Engineer: Which surface of the target does this nanobody cover? The target is a BLUF domain-containing protein from Brevundimonas.

Target: MTSPIERIVYRSDAVALSEGPIDVSGIVSTSVRNNAKRRVTGALALRDGTFVQVLEGDPEVLTALLETLEGDDRHRNVRVLARWPVQAQLFMGWAMALVDTRGLSAHHSKLLTQTGSGAQVTGVMIDLASARLGSMI

Starting nanobody: EVQLVESGGGLVQPGGSLTLSCAASGFTFIRFFSAWYRQAPGKKRELVAGINIMGFTRYMDSVKGRFTISRDNAKNSVYLQMNSLRAEDTAVYYCATTYVRDYLPHEVWGQGTLVTVSS

Modelled complex:
């Protein structure tokens, strides 16, 4: 009954439509449906045109999900910051928590979108989710 | 430095009940995710129950309806109520929690408390 669990953290560049907004709600809706079915949990943030996502679950499921995400037209330049084994899904309860980045400090924004390691990004996502109780399940 | 201390383990007959407690000491922190794990001799450690900061819970299938995880934020404690205990529940039970300090996640584990279910 034990399965290994992994966590992936990645960044990507949001695709800006010529006249339209970035399709965050569509990404979240699709993620919630698919992730719940496959016992995947995670969090998603969008800041300064950069998507940042934490994903947790079974390694084979995560590999397949990452391949699907790499082909998604709503972003490009997917770059995995880290992938490592973990003992538990920290974002249990959220098939995809949409993390509110409004009012994020310059320091946290930089860690989130530019300079943070996988661990630091995970920490910022947890901190934001704790303060704001993430908007999506 | 944060430490977790489990208590409440012991010897109990099949069908009996135990309440495990997981108290935190050290500086004040907010538990983002807390869980009880167990490990029987010769087996891998397995997640028994988890509770997140919003109060959402998850249980392994074999304990659903018998075990309840809960928390008390004022005491910074997490509990596992175990009812209708069976021999297969015999294991060392560990509490673990994740919190953030200085923008880094930290995972802390207790030393474990033994639960023995036997006639």
């Amino acid at each position: 009954m034990t399965s290994p669990i992994e966590r992936i953290v990645y960044r990507s560049d949001a695709v800006a439509l010529s006249e339209g907004p970035i399709d965050v709600s569509g990404i979240v809706s699709t993620s919630v449906r698919n992730n719940a079915k496959r016992r995947v949990t995670g969090a998603l943030a969008l800041r300064d045109g950069t998507f940042v996502q934490v994903l947790e679950g079974d390694p084979e499921v995560l590999t397949a999900l990452l391949e699907t995400l790499e082909g998604d037209d709503r972003h490009r330049n997917v770059r995995v910051l880290a992938r490592w084994p973990v003992q538990a899904q920290l974002f249990m309860g959220w098939a995809m928590a949409l993390v509110d980045t409004r009012g994020l400090s310059a320091h946290h924004s930089k860690l989130l979108t530019q300079t943070g390691s996988g661990a630091q990004v995970t920490g910022v996502m947890i901190d934001l989710a704790s303060a704001r109780l993430g908007s999506m399940i | 430095e944060v430490q977790l201390v489990e208590s409440g383990g012991g010897l109990v007959q099949p069908g009996g009940s135990l309440t495990l407690s997981c108290a935190a000491s050290g500086f004040t922190f907010i538990r983002f995710f807390s869980a009880w794990y167990r490990q029987a001799p010769g087996k891998k450690r397995e997640l028994v129950a988890g509770i997140n900061i919003m109060g959402f819970t998850r249980y392994m299938d074999s304990v659903k309806g018998r075990f309840t995880i809960s928390r008390d934020n004022a005491k910074n404690s997490v509990y596992l109520q175990m009812n209708s205990l069976r021999a297969e529940d015999t294991a060392v039970y560990y509490c673990a929690t994740t919190y953030v300090r200085d923008y880094l996640p930290h995972e802390v584990w207790g030393q474990g408390t033994l639960v023995t279910v036997s006639s």

Analyst: It covers a largely hydrophobic loop, target Gln87 to Trp94, and neighbouring helices. All structures and binding changes here are computed, not measured. Numbering is sequential along each chain, with no antibody scheme. Each mutant is compared with the parent, the best design so far.

Engineer: How would histidine in place of Tyr103, in CDR3, change the interaction?

Analyst: It likely wouldn't, by prediction, so tyrosine stays. Either ring rests against target His108, and histidine's added hydrogen bond to it brings no evident benefit.

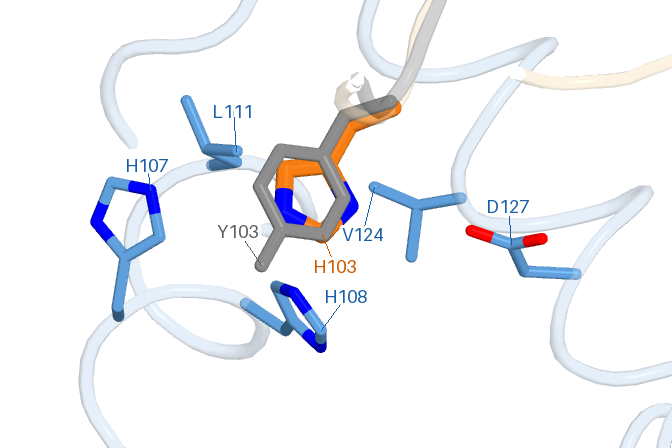
Histidine (orange) in place of Tyr103 (gray), with target His107, His108 and Leu111 (blue). In every panel, a dashed line is a polar contact in that particular model; the text counts only contacts that most of the models share.

Engineer: What is the expected affinity change with tryptophan in place of Phe32, in CDR1?

Analyst: An increase, making this the parent. Tryptophan keeps contact with target Leu90, Phe91, Trp94 and Ile126, and reaches Ala129 and Ser130. It also hydrogen-bonds to the Leu90 backbone, which phenylalanine's ring cannot do. Both gains plausibly help.

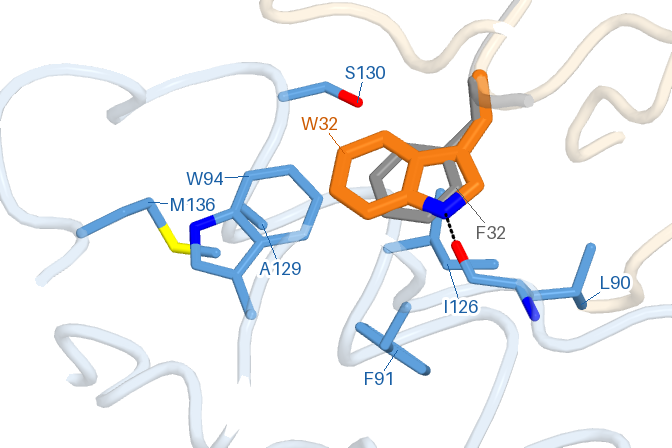
Tryptophan in place of Phe32, with target Leu90, Phe91, Trp94 and Ile126.

Engineer: Is tryptophan in place of Leu104, in CDR3, a predicted improvement?

Analyst: No, a large step backward. Both residues touch target Ala119 and Gln120. Binder Tyr37 gains target Gln87, but binder Trp32 loses its packing against target Leu90, suggesting the extra bulk disturbs the fit elsewhere.

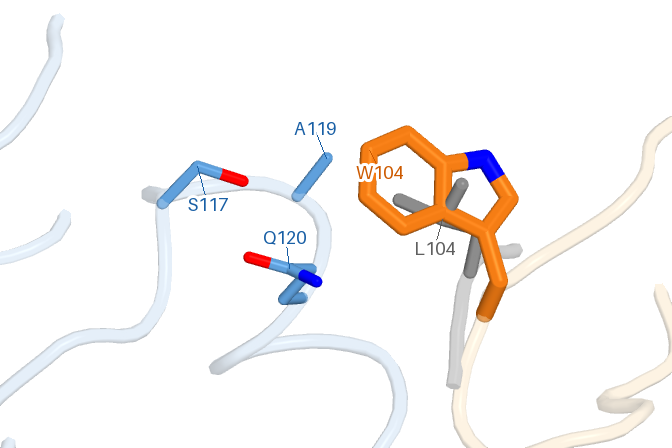
Tryptophan in place of Leu104, with target Ala119 and Gln120.

Engineer: Is leucine in place of Trp32 an upgrade?

Analyst: No, a severe predicted downgrade, with no reliable bound arrangement. Leucine probably cannot fill tryptophan's space, and its side chain cannot hydrogen-bond to target Leu90.

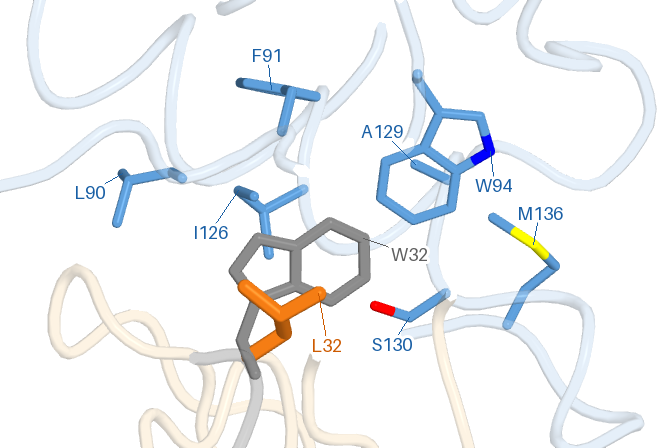
Leucine in place of Trp32, with target Leu90, Phe91 and Trp94.

Engineer: Consider tyrosine in place of Ile51, in CDR2. Does it raise, lower or preserve predicted binding?

Analyst: It lowers it. Either residue only grazes target Met92, but the nanobody shifts. Despite new contacts elsewhere, binder Trp32 loses target Leu90 and Phe91, hydrogen bond included. The ring may be too bulky here.

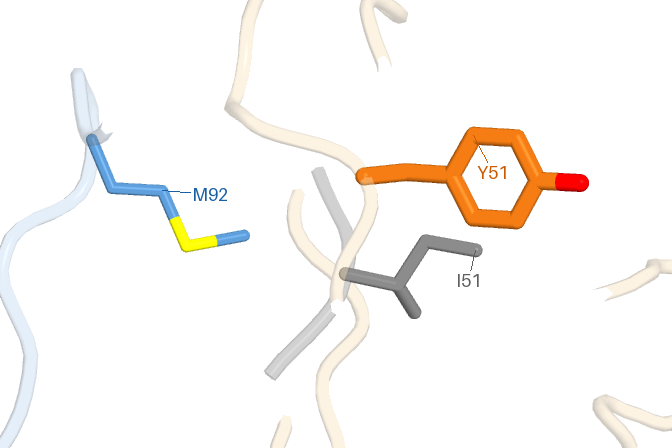
Tyrosine in place of Ile51, with target Met92.

Engineer: How would leucine in place of Thr98, in CDR3, change the interaction?

Analyst: It would greatly weaken it, the prediction says, leaving no dependable pose. Threonine sits against target Leu90, perhaps in a space too tight for leucine.

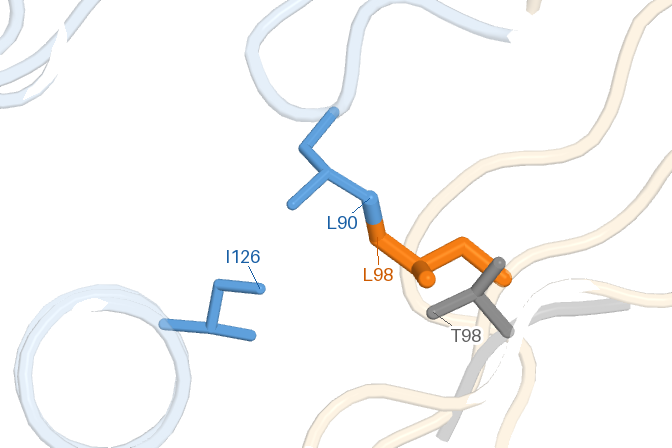
Leucine in place of Thr98, with target Leu90 and Ile126.

Engineer: What affinity change is expected with asparagine in place of Ile30, tyrosine in place of Phe33 and threonine in place of Ile51?

Analyst: An increase, and all three swaps carry forward. In CDR1, position 30 gives up a faint touch on target Ser130, while the ring at 33 still covers target Ala88, Leu90 and Met92. Position 51 remains marginal. Framework Tyr37 gains a hydrogen bond to the backbone of target Gln87. This mutant alone cannot show which swap helps.

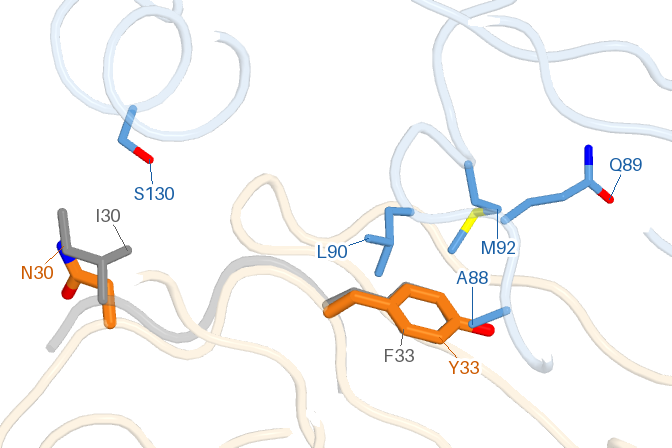
Tyrosine in place of Phe33 and asparagine in place of Ile30, with target Ala88, Leu90, Met92 and Ser130.

Engineer: Is glutamine in place of Tyr103 predicted to improve on this parent?

Analyst: No, it is a big step backward. Glutamine keeps target His108, Leu111 and Val124, even hydrogen-bonding to His108, but loses His107. Binder Asn52 and Pro105 also lose contacts. Since histidine is tolerated in the starting design, a flat ring seems to matter.

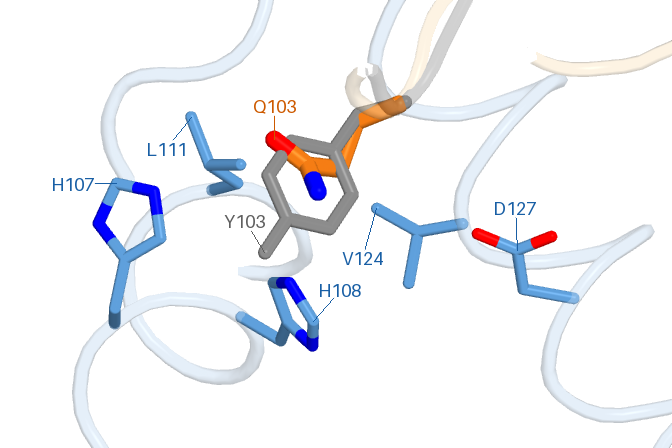
Glutamine in place of Tyr103, with target His107, His108, Leu111 and Val124.

Engineer: Is restoring isoleucine in place of Thr51 an upgrade?

Analyst: No, a predicted sideways move, so threonine stays. Both merely brush target Met92, and this position probably contributes little to the triple mutant's gain.

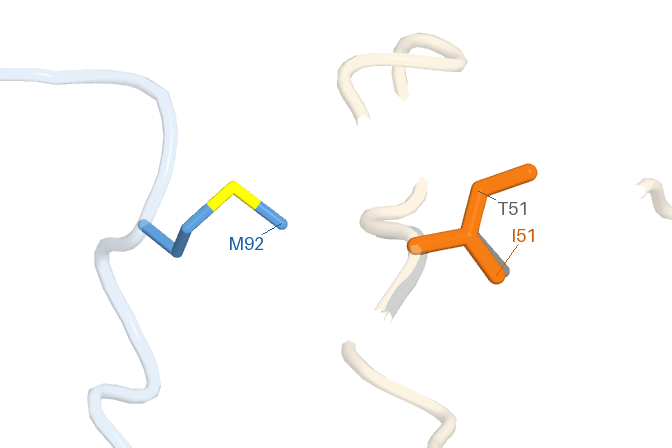
Isoleucine in place of Thr51, with target Met92.

Engineer: Consider isoleucine in place of Phe56, glutamate in place of Thr57 and phenylalanine in place of Pro105. What happens to predicted binding?

Analyst: It falls sharply, with no trustworthy pose. In the parent's CDR2, Phe56 covers target Gly93 and Thr57 skims target Met92. In CDR3, Pro105 fits against target Ala119, Thr122 and Gly123. Crowding there is plausible, but the swaps cannot be separated.

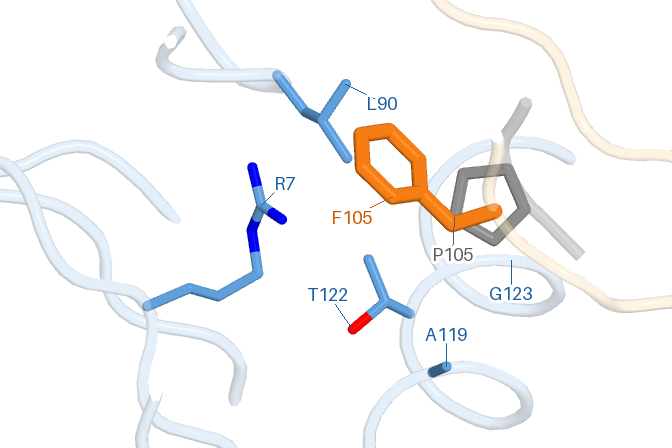
Phenylalanine in place of Pro105, with target Ala119, Thr122 and Gly123.

Engineer: How would restoring phenylalanine in place of Tyr33 change the interaction?

Analyst: It is predicted to weaken it, which supports tyrosine's part in the earlier gain. Both rings contact target Ala88, Leu90 and Met92, though binder Pro105 loses target Thr122 and Gly123. The contacts don't reveal why the hydroxyl helps.

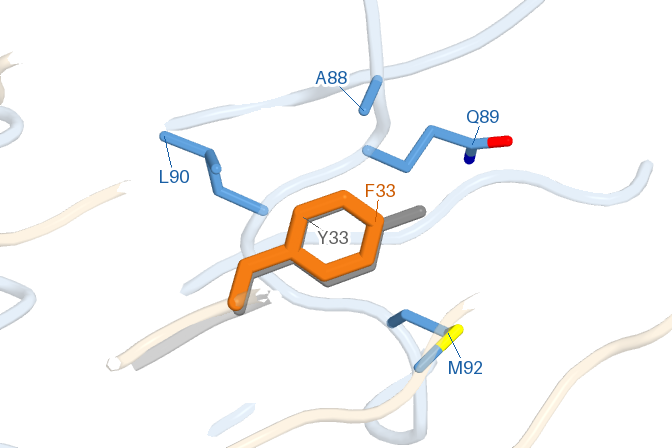
Phenylalanine in place of Tyr33, with target Ala88, Leu90 and Met92.

Engineer: What is the expected affinity change with isoleucine in place of Trp32?

Analyst: A large decrease. Isoleucine retains only target Ile126, losing the backbone hydrogen bond and contacts with Leu90, Phe91, Trp94, Ala129, Ser130 and Leu133. Bridging the target's loop and helix apparently takes a broad aromatic ring.

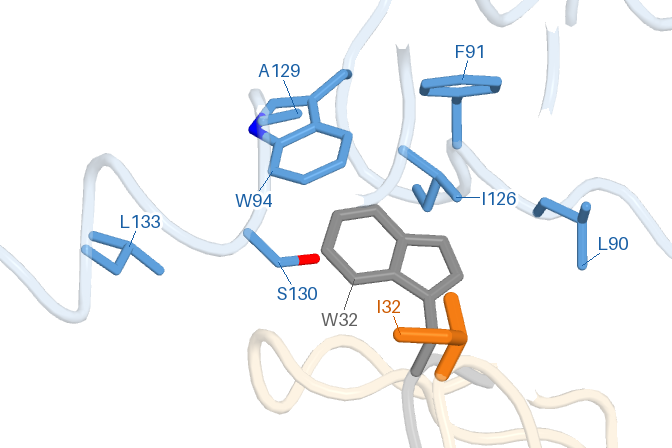
Isoleucine in place of Trp32, with target Leu90, Trp94 and Ile126.

Engineer: Is phenylalanine in place of Met54, in CDR2, a predicted improvement?

Analyst: No, roughly equal, so methionine stays. The ring keeps target Trp94 but loses Leu133. Either large hydrophobic side chain seems adequate to cover Trp94.

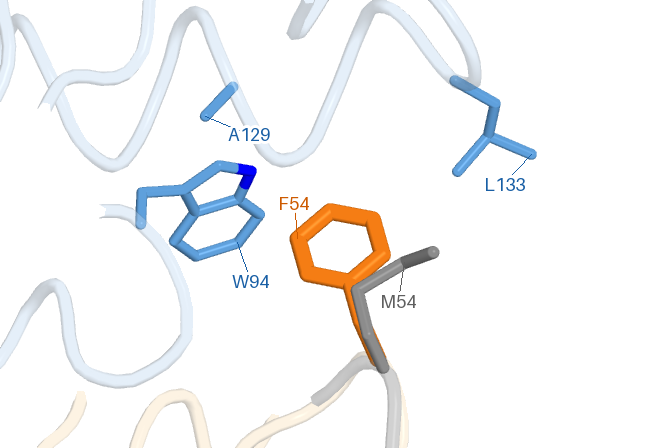
Phenylalanine in place of Met54, with target Trp94 and Leu133.

Engineer: Is it an upgrade to combine isoleucine in place of Val100, lysine in place of Leu104 and threonine in place of Pro105?

Analyst: No, a steep predicted downgrade, and the nanobody's placement becomes uncertain. These CDR3 residues line a target helix in the parent, with Val100 against target Gly123, Ile126 and Asp127. Added bulk, new charge or lost proline rigidity could each be responsible.

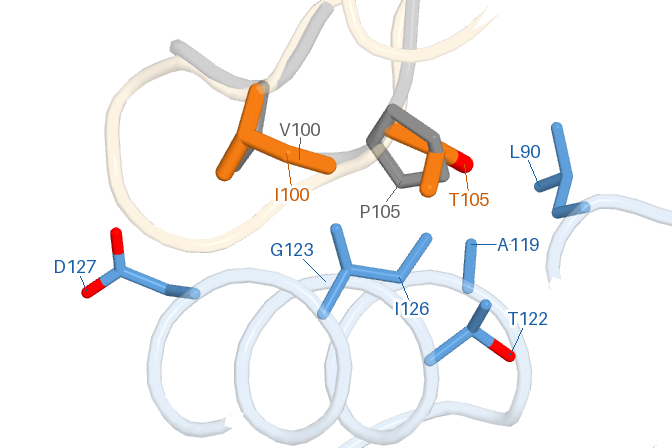
Threonine in place of Pro105 and isoleucine in place of Val100, with target Gly123, Ile126 and Asp127.

Engineer: Consider tryptophan in place of Pro105. Does it raise, lower or preserve predicted binding?

Analyst: It lowers it greatly, and no convincing complex emerges. Proline lies against the helix at target Gly123, where the absence of a side chain allows a close approach. Tryptophan probably cannot fit.

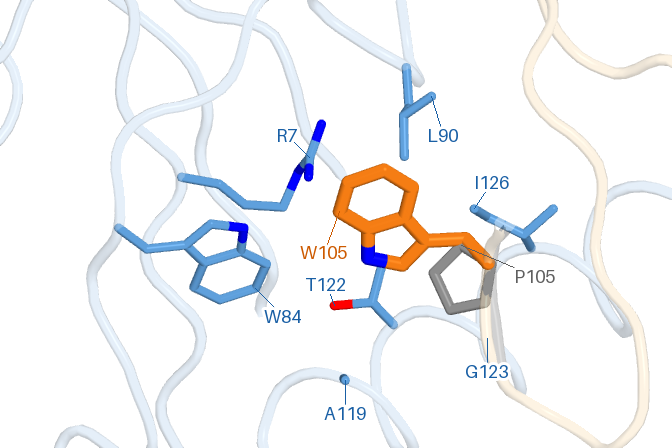
Tryptophan in place of Pro105, with target Ala119, Thr122 and Gly123.

Engineer: How would glycine in place of Met54 change the interaction?

Analyst: It would weaken it considerably, by prediction. Methionine covers target Trp94 and Leu133, whereas glycine hardly reaches Trp94. Given that phenylalanine is tolerated, lost hydrophobic bulk is a likely cause, perhaps alongside a looser loop.

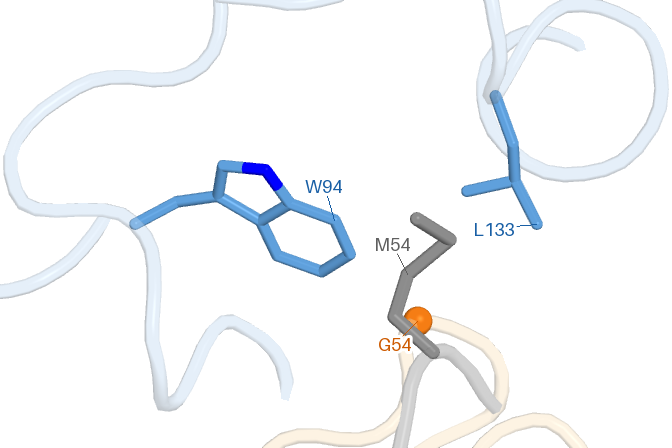
Glycine in place of Met54, with target Trp94 and Leu133.

Engineer: What affinity change is expected with leucine in place of Glu107, in CDR3?

Analyst: An increase, so this becomes the parent. Glutamate just brushes target Gln87, and leucine lightly touches Ala88 and Leu90 too. Binder Tyr103 gains a hydrogen bond to target His107, while binder Arg58 loses one to target Gln89. Removing charge beside a hydrophobic patch may help, though these mixed changes don't settle it.

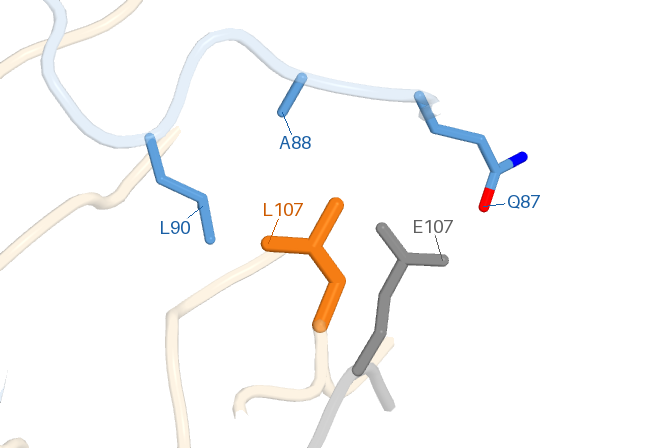
Leucine in place of Glu107, with target Gln87, Ala88 and Leu90.

Engineer: Is a mutant with leucine in place of Tyr33, phenylalanine in place of Met54 and alanine in place of Arg58 a predicted improvement?

Analyst: No, a step backward. Leucine loses target Ala88, although phenylalanine adds target Ala129 and Met136, and alanine removes a CDR2 positive charge near target Arg39. The swap at 54 is neutral alone in the previous parent, so suspicion falls on the other two, without isolating either.

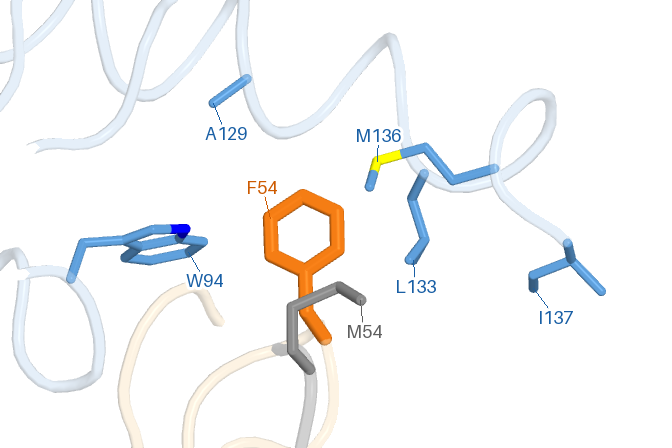
Phenylalanine in place of Met54, with target Trp94, Ala129, Leu133 and Met136.

Engineer: Which design comes out best overall?

Analyst: The one carrying Asn30, Trp32, Tyr33, Thr51 and Leu107. It is predicted to bind far better than the start, with a confidently modelled interface.

Final nanobody: EVQLVESGGGLVQPGGSLTLSCAASGFTFNRWYSAWYRQAPGKKRELVAGTNIMGFTRYMDSVKGRFTISRDNAKNSVYLQMNSLRAEDTAVYYCATTYVRDYLPHLVWGQGTLVTVSS

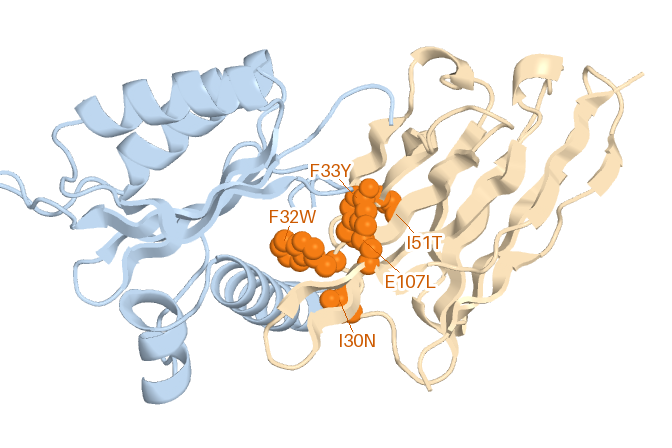
The final complex, with the target pale blue, the binder pale orange and side chains differing from the start as orange spheres.

Engineer: What does this target want from a binder?

Analyst: The predictions favor aromatic and hydrophobic cover for its loop. Tryptophan at binder position 32 bridges loop and helix and hydrogen-bonds to the backbone of target Leu90. Tyrosine suits position 33, and methionine or phenylalanine at 54 covers target Trp94.

In CDR3, they favor a ring at 103 against target His108, compact threonine at 98 and proline at 105, and leucine at 104 and 107. They argue against smaller aliphatic residues at 32, glycine at 54, glutamine at 103, and added bulk at 51, 98, 104 or 105.